# Interface mutations in an antibody Fv designed against a DUF5678 protein

The target was the DUF5678 domain-containing protein from Candidatus Bathyarchaeota archaeon.

Target sequence: MQSEYLAMFDDHEQNWAWFKKNYQQLLKKFNREYVAIYQRKVVDHDKDLSHLAKRVRANYPSNRVLVEYVTSEKIVLVL

Starting Fv, numbered sequentially along each chain: VH: EVKLVESGGGLVQPGGSLKLSCATSGFTFFFVFLYWVRQNSEKRLEWVAFIEVLWEFTFYADIVKGRFTISRDNAKNTLYLQMSRLKSEDTAMYYCTRGVRVFHRKSPIHNALQDWGQGTLVTVSA VL: DIQMTQTTSSLSASLGDRVTISCRASQDFKNRVNWYQQKPDGTVKLLIFYASNLQSGVPSRFSGSGSGTDYSLTISNLEQEDIATYFCQQFRYGIITFGGGTKLEIL

The two are predicted to dock like this:
């Protein structure tokens, strides 16, 4: 159980680290959009999360894809 | 307002089955996990299963894998835990919880179990 | 193997005291540690997230600190309502592990 999840966690962490490092560049391109990140690259984006998720599910191993919302606002709270 | 309300607990014999429900309201799809977390008589907390809401992937603790199934009905906003081949060790209070991303300006995005239900008691006894 | 250890299972203190509850992680989680309060009636509430950030609505007498493998919850100026069990918890992606809990009683 733990080892199969650990690889997925590590991949997720690498995509997170890449996203954080490149956030300012992503803001210039994708402000107020969702971005799909696979293997430390943006592979798709959309303003509509449902459309993005459908395409990602069709084209990528989605458990290896990080989806994040990009915004110039300092605080983004989804509750 | 976020609400999580568990139901379906009860007394069941070893080897039996039980289906728990968690009615959810007040939240949308953004980087959330829905969990079943249980607390035994020794007051230890452990996660049982969770579903990652965006991709709907399911994850299980080793001790329940193959016996329990987590699922969600989006039309009813209801999370389920189907439990089979129950053992005395499965006796616990079962909580439905929502793990959410919490944003902080100077930190990476972080997940926390922000919302908890009241729990539903499952007793597995001969 | 991921473990969170709270070596103190029970702690007694007086009203007005300052207490510190400790939690040790089996590996460095880079501050991905949360703290929860469970009241005697079973109600569970998030207190601290990301090691040191106070959740909205939680009194400022609660604080969190630590890094690496060692984390602490501090409660200053204890009040009667602070009778509860306190749990640390780590996460990685969606996998979570709780400490064994520390029950706080007020003399």
């Amino acid at each position: 159980m733990q080892s199969e999840y650990l690889a997925m966690f590590d991949d997720h962490e690498q995509n997170w680290a890449w996203f954080k490092k490149n956030y300012q560049q992503l803001l210039k391109k994708f402000n107020r959009e969702y971005v799909a990140i696979y293997q430390r690259k943006v592979v798709d984006h959309d303003k509509d999360l449902s459309h993005l998720a459908k395409r990602v599910r069709a084209n990528y191993p989605s458990n290896r894809v990080l989806v994040e919302y990009v915004t110039s606002e300092k605080i983004v709270l989804v509750l | 307002e976020v609400k999580l309300v568990e139901s379906g607990g009860g007394l069941v014999q070893p080897g039996g089955s039980l289906k728990l429900s968690c009615a959810t309201s007040g939240f949308t799809f953004f980087f959330v996990f829905l969990y079943w977390v249980r607390q035994n008589s020794e007051k230890r907390l452990e996660w049982v299963a969770f579903i990652e809401v965006l991709w709907e992937f399911t994850f299980y603790a080793d001790i329940v894998k193959g016996r329990f199934t987590i699922s969600r009905d989006n039309a009813k906003n209801t999370l389920y835990l189907q439990m089979s081949r129950l053992k005395s060790e499965d006796t616990a209070m079962y909580y439905c919880t929502r793990g959410v991303r919490v944003f902080h300006r100077k930190s990476p995005i972080h997940n926390a179990l922000q919302d908890w239900g009241q729990g539903t008691l499952v007793t597995v006894s001969a | 193997d991921i473990q969170m250890t709270q070596t103190t299972s029970s702690l007694s203190a007086s009203l007005g005291d300052r207490v510190t509850i400790s939690c040790r992680a089996s590996q460095d989680f880079k501050n991905r540690v949360n703290w929860y309060q469970q009241k005697p009636d079973g109600t569970v509430k998030l207190l601290i997230f990301y090691a040191s950030n106070l959740q909205s609505g939680v009194p400022s007498r609660f604080s969190g600190s630590g890094s690496g493998t060692d984390y602490s919850l501090t409660i200053s100026n204890l009040e009667q309502e602070d009778i509860a069990t306190y749990f640390c918890q780590q996460f990685r992606y969606g996998i979570i592990t709780f400490g064994g809990g520390t029950k706080l009683e007020i003399l």

All structures and binding effects described here were computed, not measured.

## CDR-H3, CDR-L3 and their neighbours

The short version for heavy-chain F103->E/N111->R with light-chain Y93->G: binding was predicted to improve, making this mutant the incumbent. Heavy-chain 103 traded contact with target L77 for a salt bridge to K20, and heavy-chain 111, previously unengaged, lay against target F9. Light-chain 93 gave up its ring contacts with target M8, F9 and H12, and its backbone hydrogen-bonded to target Y5. The pose shifted, and no single mutation could be credited.

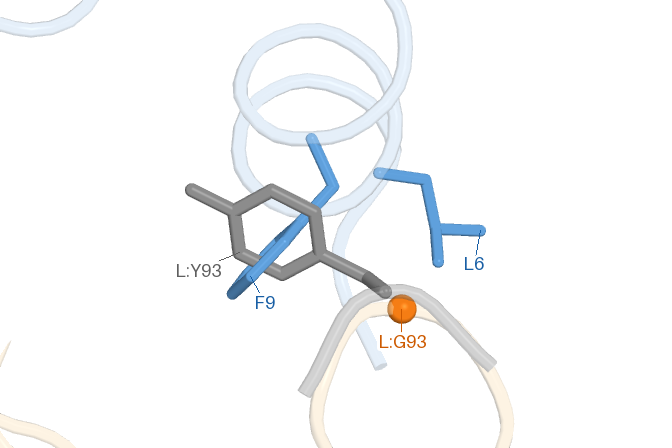
Light-chain Y93->G near target L6 and F9, with the old binder laid onto the new pose, the old side chain gray, the new residue orange and target residues blue. The close-ups each come from a single predicted structure, whose polar contacts are dashed; the discussion ignores those that don't recur across predictions.

Against the target, the mutant with heavy-chain F57->Y/R111->Y and light-chain R92->M was predicted to perform on par with the incumbent, which was kept. The hydroxyl of heavy-chain Y57 bonded to target S62, but contact with M8 lapsed. Heavy-chain Y111 still met target F9, while light-chain 92 left target L6. Gains and losses may have cancelled in the shifted pose.

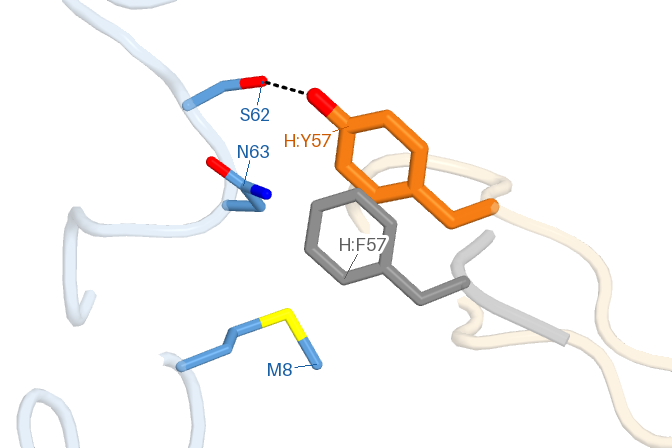
Heavy-chain F57->Y with target M8, S62 and N63.

## CDR-H1, CDR-H2 and adjoining loops

Introduced into the incumbent, heavy-chain T28->G/L54->Y/F57->L produced a predicted loss in binding and was discarded. Heavy-chain L54 had touched target V67 and made a backbone hydrogen bond to R57, whereas the larger tyrosine rested on target L49. Heavy-chain 57 lost target M8, and heavy-chain 28 lost a marginal contact with target L77. As the pose moved, heavy-chain F31 left target Y34 and V67, possibly a costly loss of nonpolar burial.

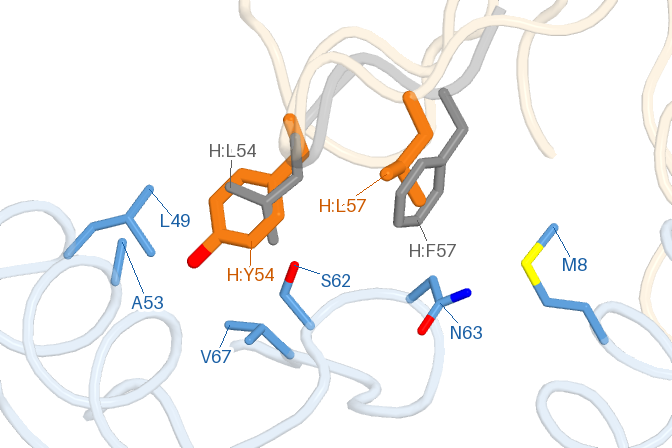
Heavy-chain L54->Y/F57->L with target M8, L49, N63 and V67.

For heavy-chain F31->L/F57->V/F59->W, the prediction was essentially no change, and the incumbent stayed. Heavy-chain L31 kept target Y34 and V67 but not L49, heavy-chain V57 kept target M8 and N63, and heavy-chain W59 kept target Y5 but not M8. All three remained hydrophobic, which may explain the tolerance.

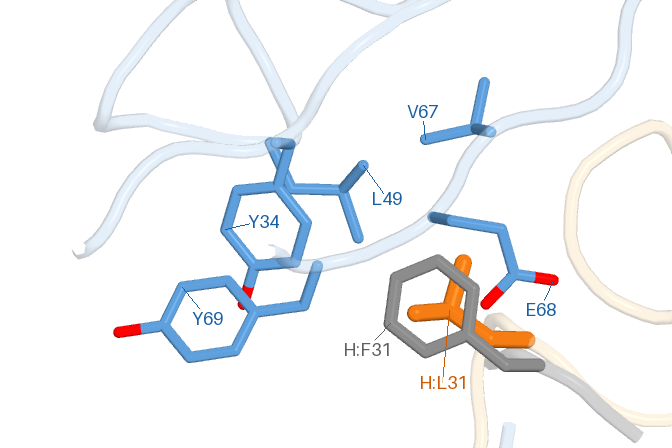
Heavy-chain F31->L with target Y34, L49 and V67.

The mutant with heavy-chain F30->Y/F31->P and light-chain R92->W was computed to perform worse than the incumbent and was dropped. Heavy-chain 30 exchanged packing against target L49 for a hydrogen bond to the Y69 backbone. Proline at heavy-chain 31 abandoned target Y34, L49 and V67 and only grazed L77 in the altered pose. Light-chain W92 reached target M1 as well as L6, apparently too little to compensate.

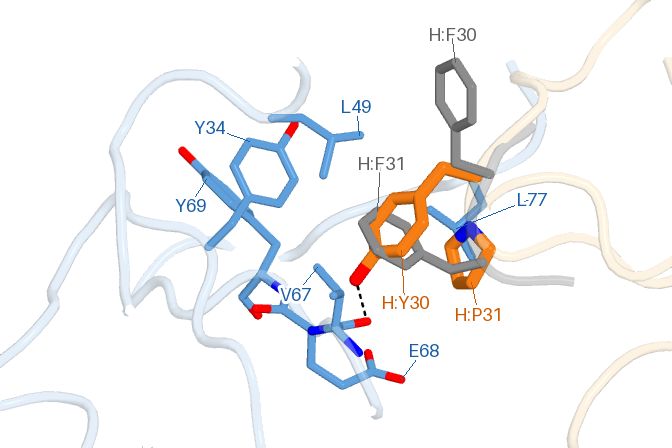
Heavy-chain F30->Y/F31->P with target Y34, L49, V67, Y69 and L77.

Placed in the incumbent, heavy-chain F57->D/E103->L/R111->S lowered predicted binding and was not kept. Heavy-chain 57 no longer packed against target M8 and N63, heavy-chain 103 lost its salt bridge to target K20, and the short heavy-chain S111 did not reach target F9. The pose changed, and any of these losses could have contributed.

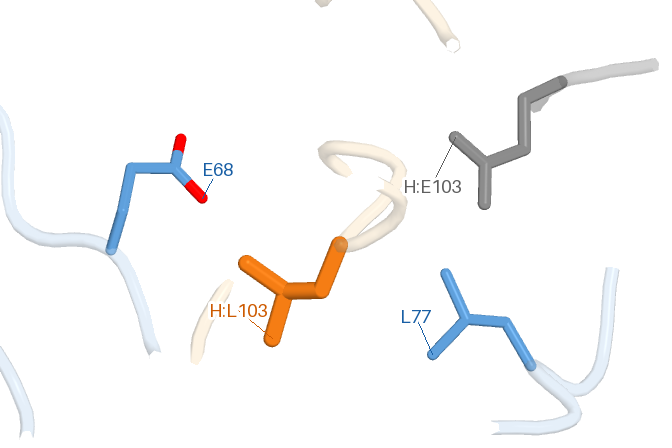
Heavy-chain E103->L with target E68 and L77, the old binder laid onto the new pose.

In brief, heavy-chain F31->Y/R111->T with light-chain G93->L was expected to bind less well and was set aside. Heavy-chain 31 moved from target Y34, L49 and V67 to E68, perhaps because a hydroxyl suited that nonpolar patch poorly, and heavy-chain F30 partly took its place. Heavy-chain 111 lost target F9, which light-chain L93 picked up in place of the bond to target Y5.

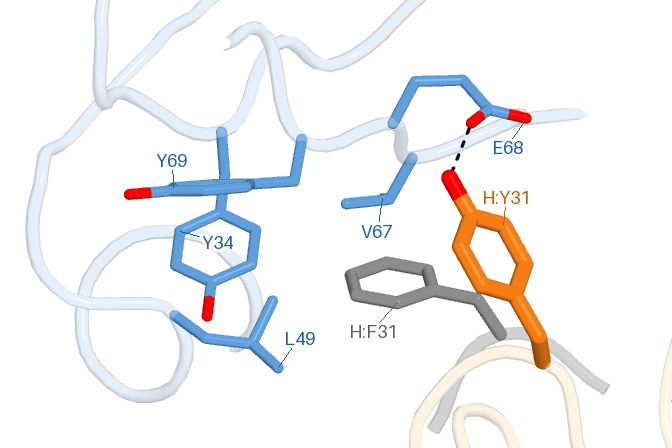
Heavy-chain F31->Y with target Y34, L49, V67 and E68.

## CDR-H3 and the target surface from F9 to W16

Against the target, the heavy-chain G99->L/R101->F/H110->T mutant was predicted to outperform the incumbent and replaced it. Heavy-chain R101 had contacted only target W16, whereas phenylalanine spread across H12, E13 and W16, plausibly because a flat ring fitted this partly aromatic helical face. Heavy-chain 99 and 110, formerly unengaged, brushed target F9 and E13, respectively. Several contacts with target Y5 were lost, and the three mutations' contributions were not separated.

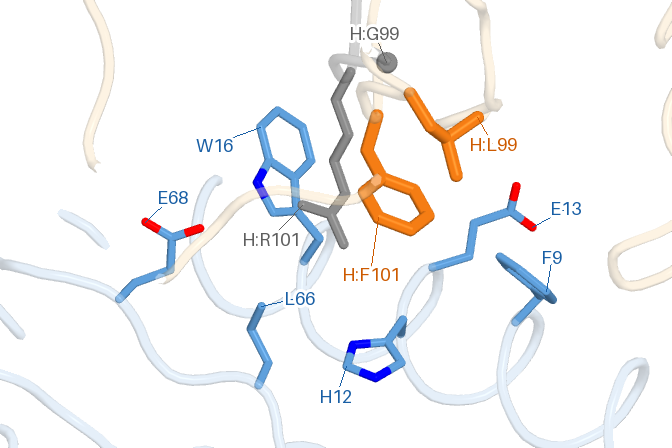
Heavy-chain R101->F/G99->L with target F9, H12, E13 and W16.

Introduced alone into the incumbent, heavy-chain L99->E produced a loss in modelled binding and was rejected. Both side chains only skimmed target F9, so direct contacts did not explain the result. A carboxylate may have been poorly accommodated at the base of the loop: the pose shifted, and heavy-chain F30 and F31 lost contacts with target L49, Y34 and V67.

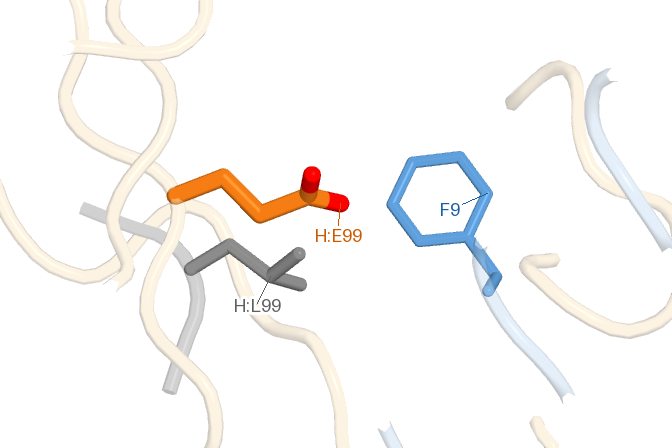
Heavy-chain L99->E beside target F9.

## Around CDR-H2

The short version for heavy-chain F31->N/L54->R with light-chain G94->V: predicted binding was far worse, and the incumbent stood. Heavy-chain N31 hydrogen-bonded to the target V67 backbone instead of covering Y34, L49 and V67. Heavy-chain R54 kept target V67 but lost the backbone bond to R57. Light-chain V94 pressed more closely on target Y5 and F9, while light-chain R32 lost its salt bridge to target E13. Polar groups on the hydrophobic patch were a plausible cause.

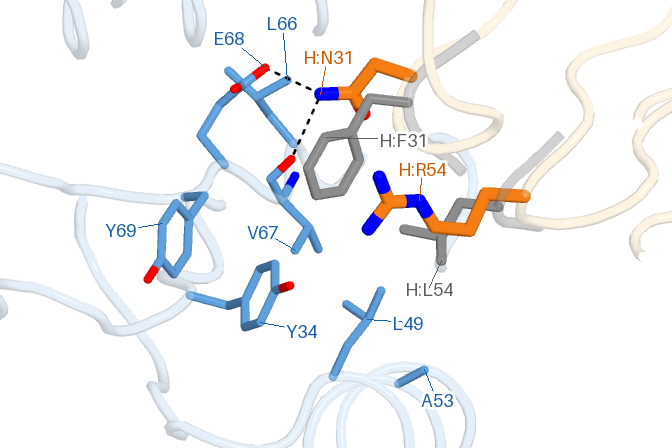
Heavy-chain F31->N/L54->R with target Y34, L49, A53 and V67.

The heavy-chain W55->R/F57->L/F59->T mutant was predicted to perform far worse than the incumbent and was discarded. It could not be placed reliably on the target, so its contacts were unknown. Heavy-chain W55 had nestled among target A53, V56, R57, S62 and V67 while hydrogen-bonding to the S62 and V65 backbones. Arginine there might have been repelled by target R57, although two neighbouring rings were removed as well.

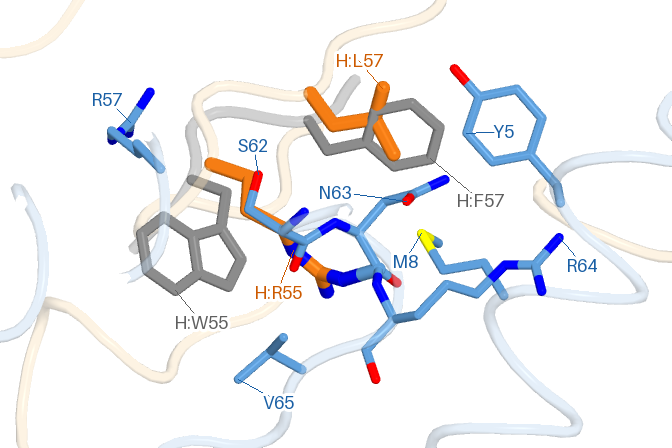
Heavy-chain W55->R/F57->L with target M8, R57, S62, N63 and V65.

On its own, heavy-chain F59->I produced a large gain in predicted binding, and this mutant became the incumbent. Phenylalanine had contacted target Y5, whereas isoleucine engaged both Y5 and F9, and heavy-chain E52 gained a hydrogen bond to target H12. The compact, branched hydrocarbon probably fitted against the two target rings better than another ring had.

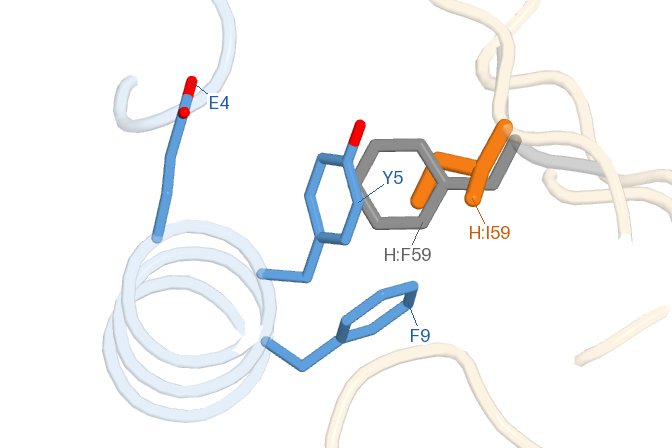
Heavy-chain F59->I with target E4, Y5 and F9.

For heavy-chain I59->F/E103->L with light-chain G93->R, the prediction was much weaker binding, and none was retained. In a shifted pose, heavy-chain F59 left target F9 and lay against M1, Q2 and Y5, and the bond from heavy-chain E52 to target H12 disappeared. Heavy-chain L103 moved closer to target W16, and light-chain R93 formed a salt bridge with target D10. Given the preceding mutant, the reversion probably outweighed these additions.

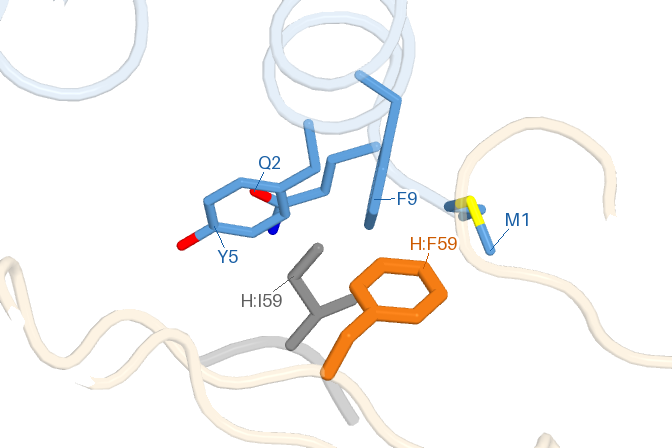
Heavy-chain I59->F with target M1, Q2, Y5 and F9.

## The target surfaces around W16, Y34 and S62

Against the target, the heavy-chain Y35->F/L99->S/I109->F mutant was computed to fare far worse than the incumbent and was dropped. Heavy-chain 35 and 99 lost their faint contacts with target F9. Heavy-chain 109 moved from target W16 and A17 onto H12, E13 and W16, the surface used by heavy-chain F101. The pose shifted and heavy-chain F101 lost target H12, suggesting that the two rings competed.

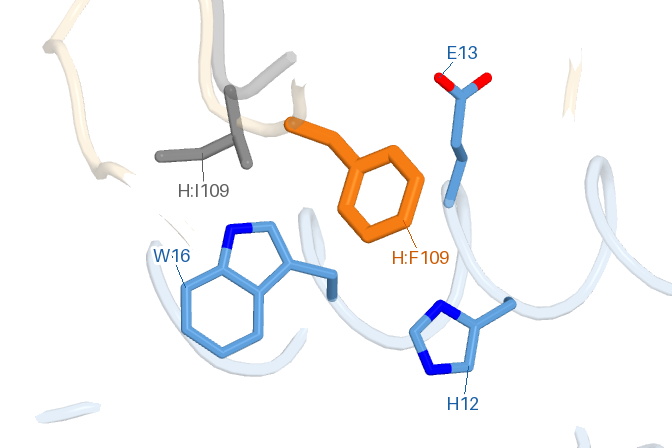
Heavy-chain I109->F with target H12, E13 and W16, the old binder laid onto the new pose.

Introduced into the incumbent, heavy-chain F31->L/F57->D with light-chain G93->N reduced predicted binding and was not adopted. Heavy-chain 31 lost target L49, light-chain N93 settled against target L6, and heavy-chain E52 lost its bond to target H12. Heavy-chain D57 kept target M8 and N63 but lost Y5. Since leucine at heavy-chain 31 had been tolerated earlier, a charge against the nonpolar target M8 was a likelier liability.

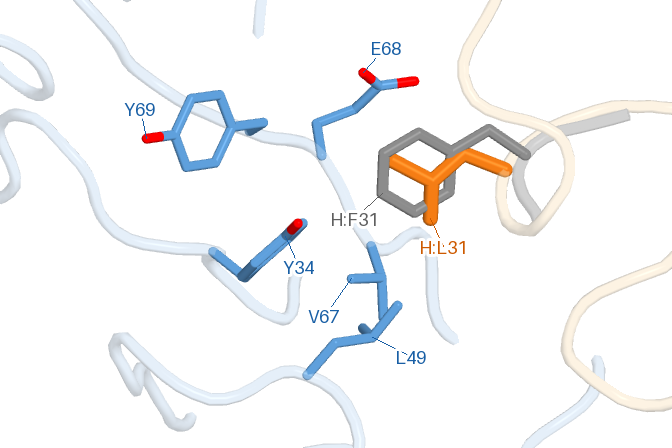
Heavy-chain F31->L with target Y34, L49, V67 and E68.

In brief, heavy-chain I109->T with light-chain R92->I/G93->E was expected to leave binding about the same, so the incumbent remained. Heavy-chain T109 kept target W16 and exchanged A17 for E13. Light-chain 92 lost target L6, and light-chain 93 remained marginal, suggesting that neither carried much of this interface. Heavy-chain R111 gained a salt bridge to target D10 but stopped packing against E13.

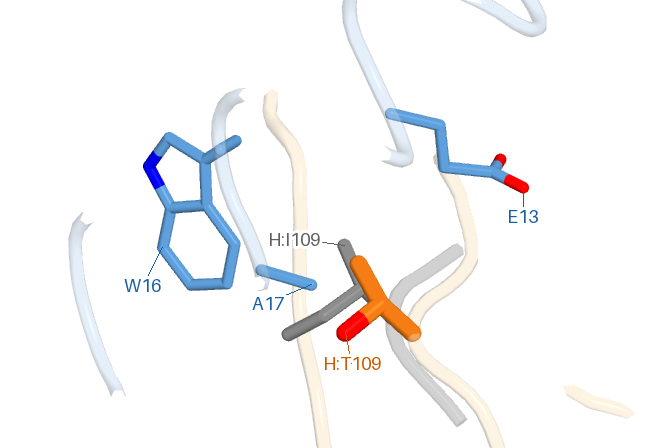
Heavy-chain I109->T with target E13, W16 and A17.

The heavy-chain F31->L/R105->S/I109->V mutant was predicted to perform better than the incumbent and succeeded it. Heavy-chain L31 held target Y34, L49 and V67 while releasing E68, heavy-chain V109 kept target W16 and A17, and heavy-chain 105 made no lasting contact before or after. Elsewhere, heavy-chain F33 gained target L66 and heavy-chain F57 lost target N63. These small differences did not clearly explain the gain.

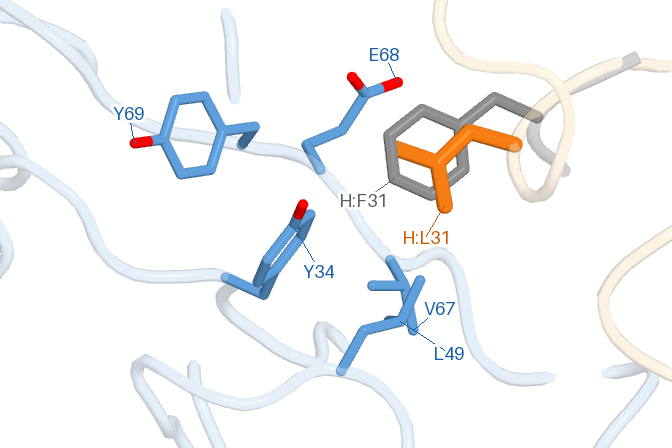
Heavy-chain F31->L with target Y34, L49, V67, E68 and Y69.

Placed in the incumbent, heavy-chain W55->H produced a loss in computed binding and was rejected. Histidine retained the contact and backbone hydrogen bond with target S62, but lost A53, V56, R57 and the bond to the V65 backbone. The smaller ring apparently could not fill the site occupied by the indole.

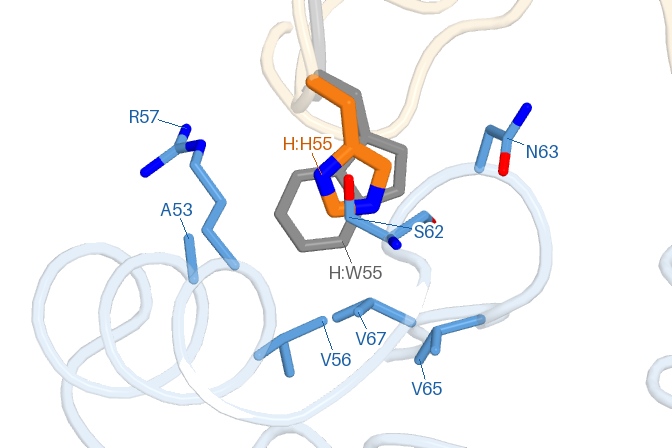
Heavy-chain W55->H with target A53, V56, R57, S62 and V65.

## The whole interface

The best design carried heavy-chain F31->L/F59->I/G99->L/R101->F/F103->E/R105->S/I109->V/H110->T/N111->R and light-chain Y93->G. It was predicted to bind far better than the starting Fv, with a confidently modelled interface.

Final Fv: VH: EVKLVESGGGLVQPGGSLKLSCATSGFTFFLVFLYWVRQNSEKRLEWVAFIEVLWEFTIYADIVKGRFTISRDNAKNTLYLQMSRLKSEDTAMYYCTRLVFVEHSKSPVTRALQDWGQGTLVTVSA VL: DIQMTQTTSSLSASLGDRVTISCRASQDFKNRVNWYQQKPDGTVKLLIFYASNLQSGVPSRFSGSGSGTDYSLTISNLEQEDIATYFCQQFRGGIITFGGGTKLEIL

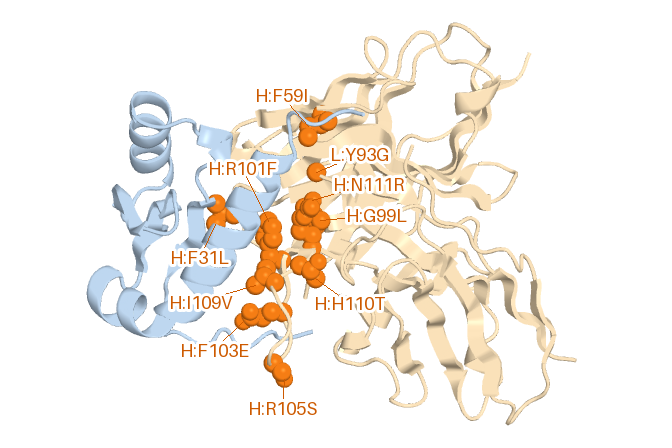
The final complex, with the target pale blue, the binder pale orange and side chains that differ from the start shown as orange spheres.

The predictions favored hydrophobic side chains sized to each part of the target. Heavy-chain F30, L31 and L54 covered the patch formed by target Y34, L49 and V67, while the large heavy-chain W55 filled the site by target A53, V56 and R57 and hydrogen-bonded to the nearby backbone. Target Y5, M8 and F9 were served by a nonpolar residue at heavy-chain 57 and by isoleucine at heavy-chain 59, the clearest individual gain.

Along target H12 to A17, the favored combination was a ring at heavy-chain 101 with a compact residue at heavy-chain 109. Polar contacts complemented this packing: heavy-chain E52 bonded to target H12, and heavy-chain R111 and light-chain R32 formed salt bridges with target E13.

Single mutants argued against glutamate at heavy-chain 99 and histidine at heavy-chain 55. With less certainty, because the mutations came in combinations, the predictions also disfavored polar residues or proline at heavy-chain 31, tyrosine or arginine at heavy-chain 54, aspartate at heavy-chain 57 and a bulky ring at heavy-chain 109.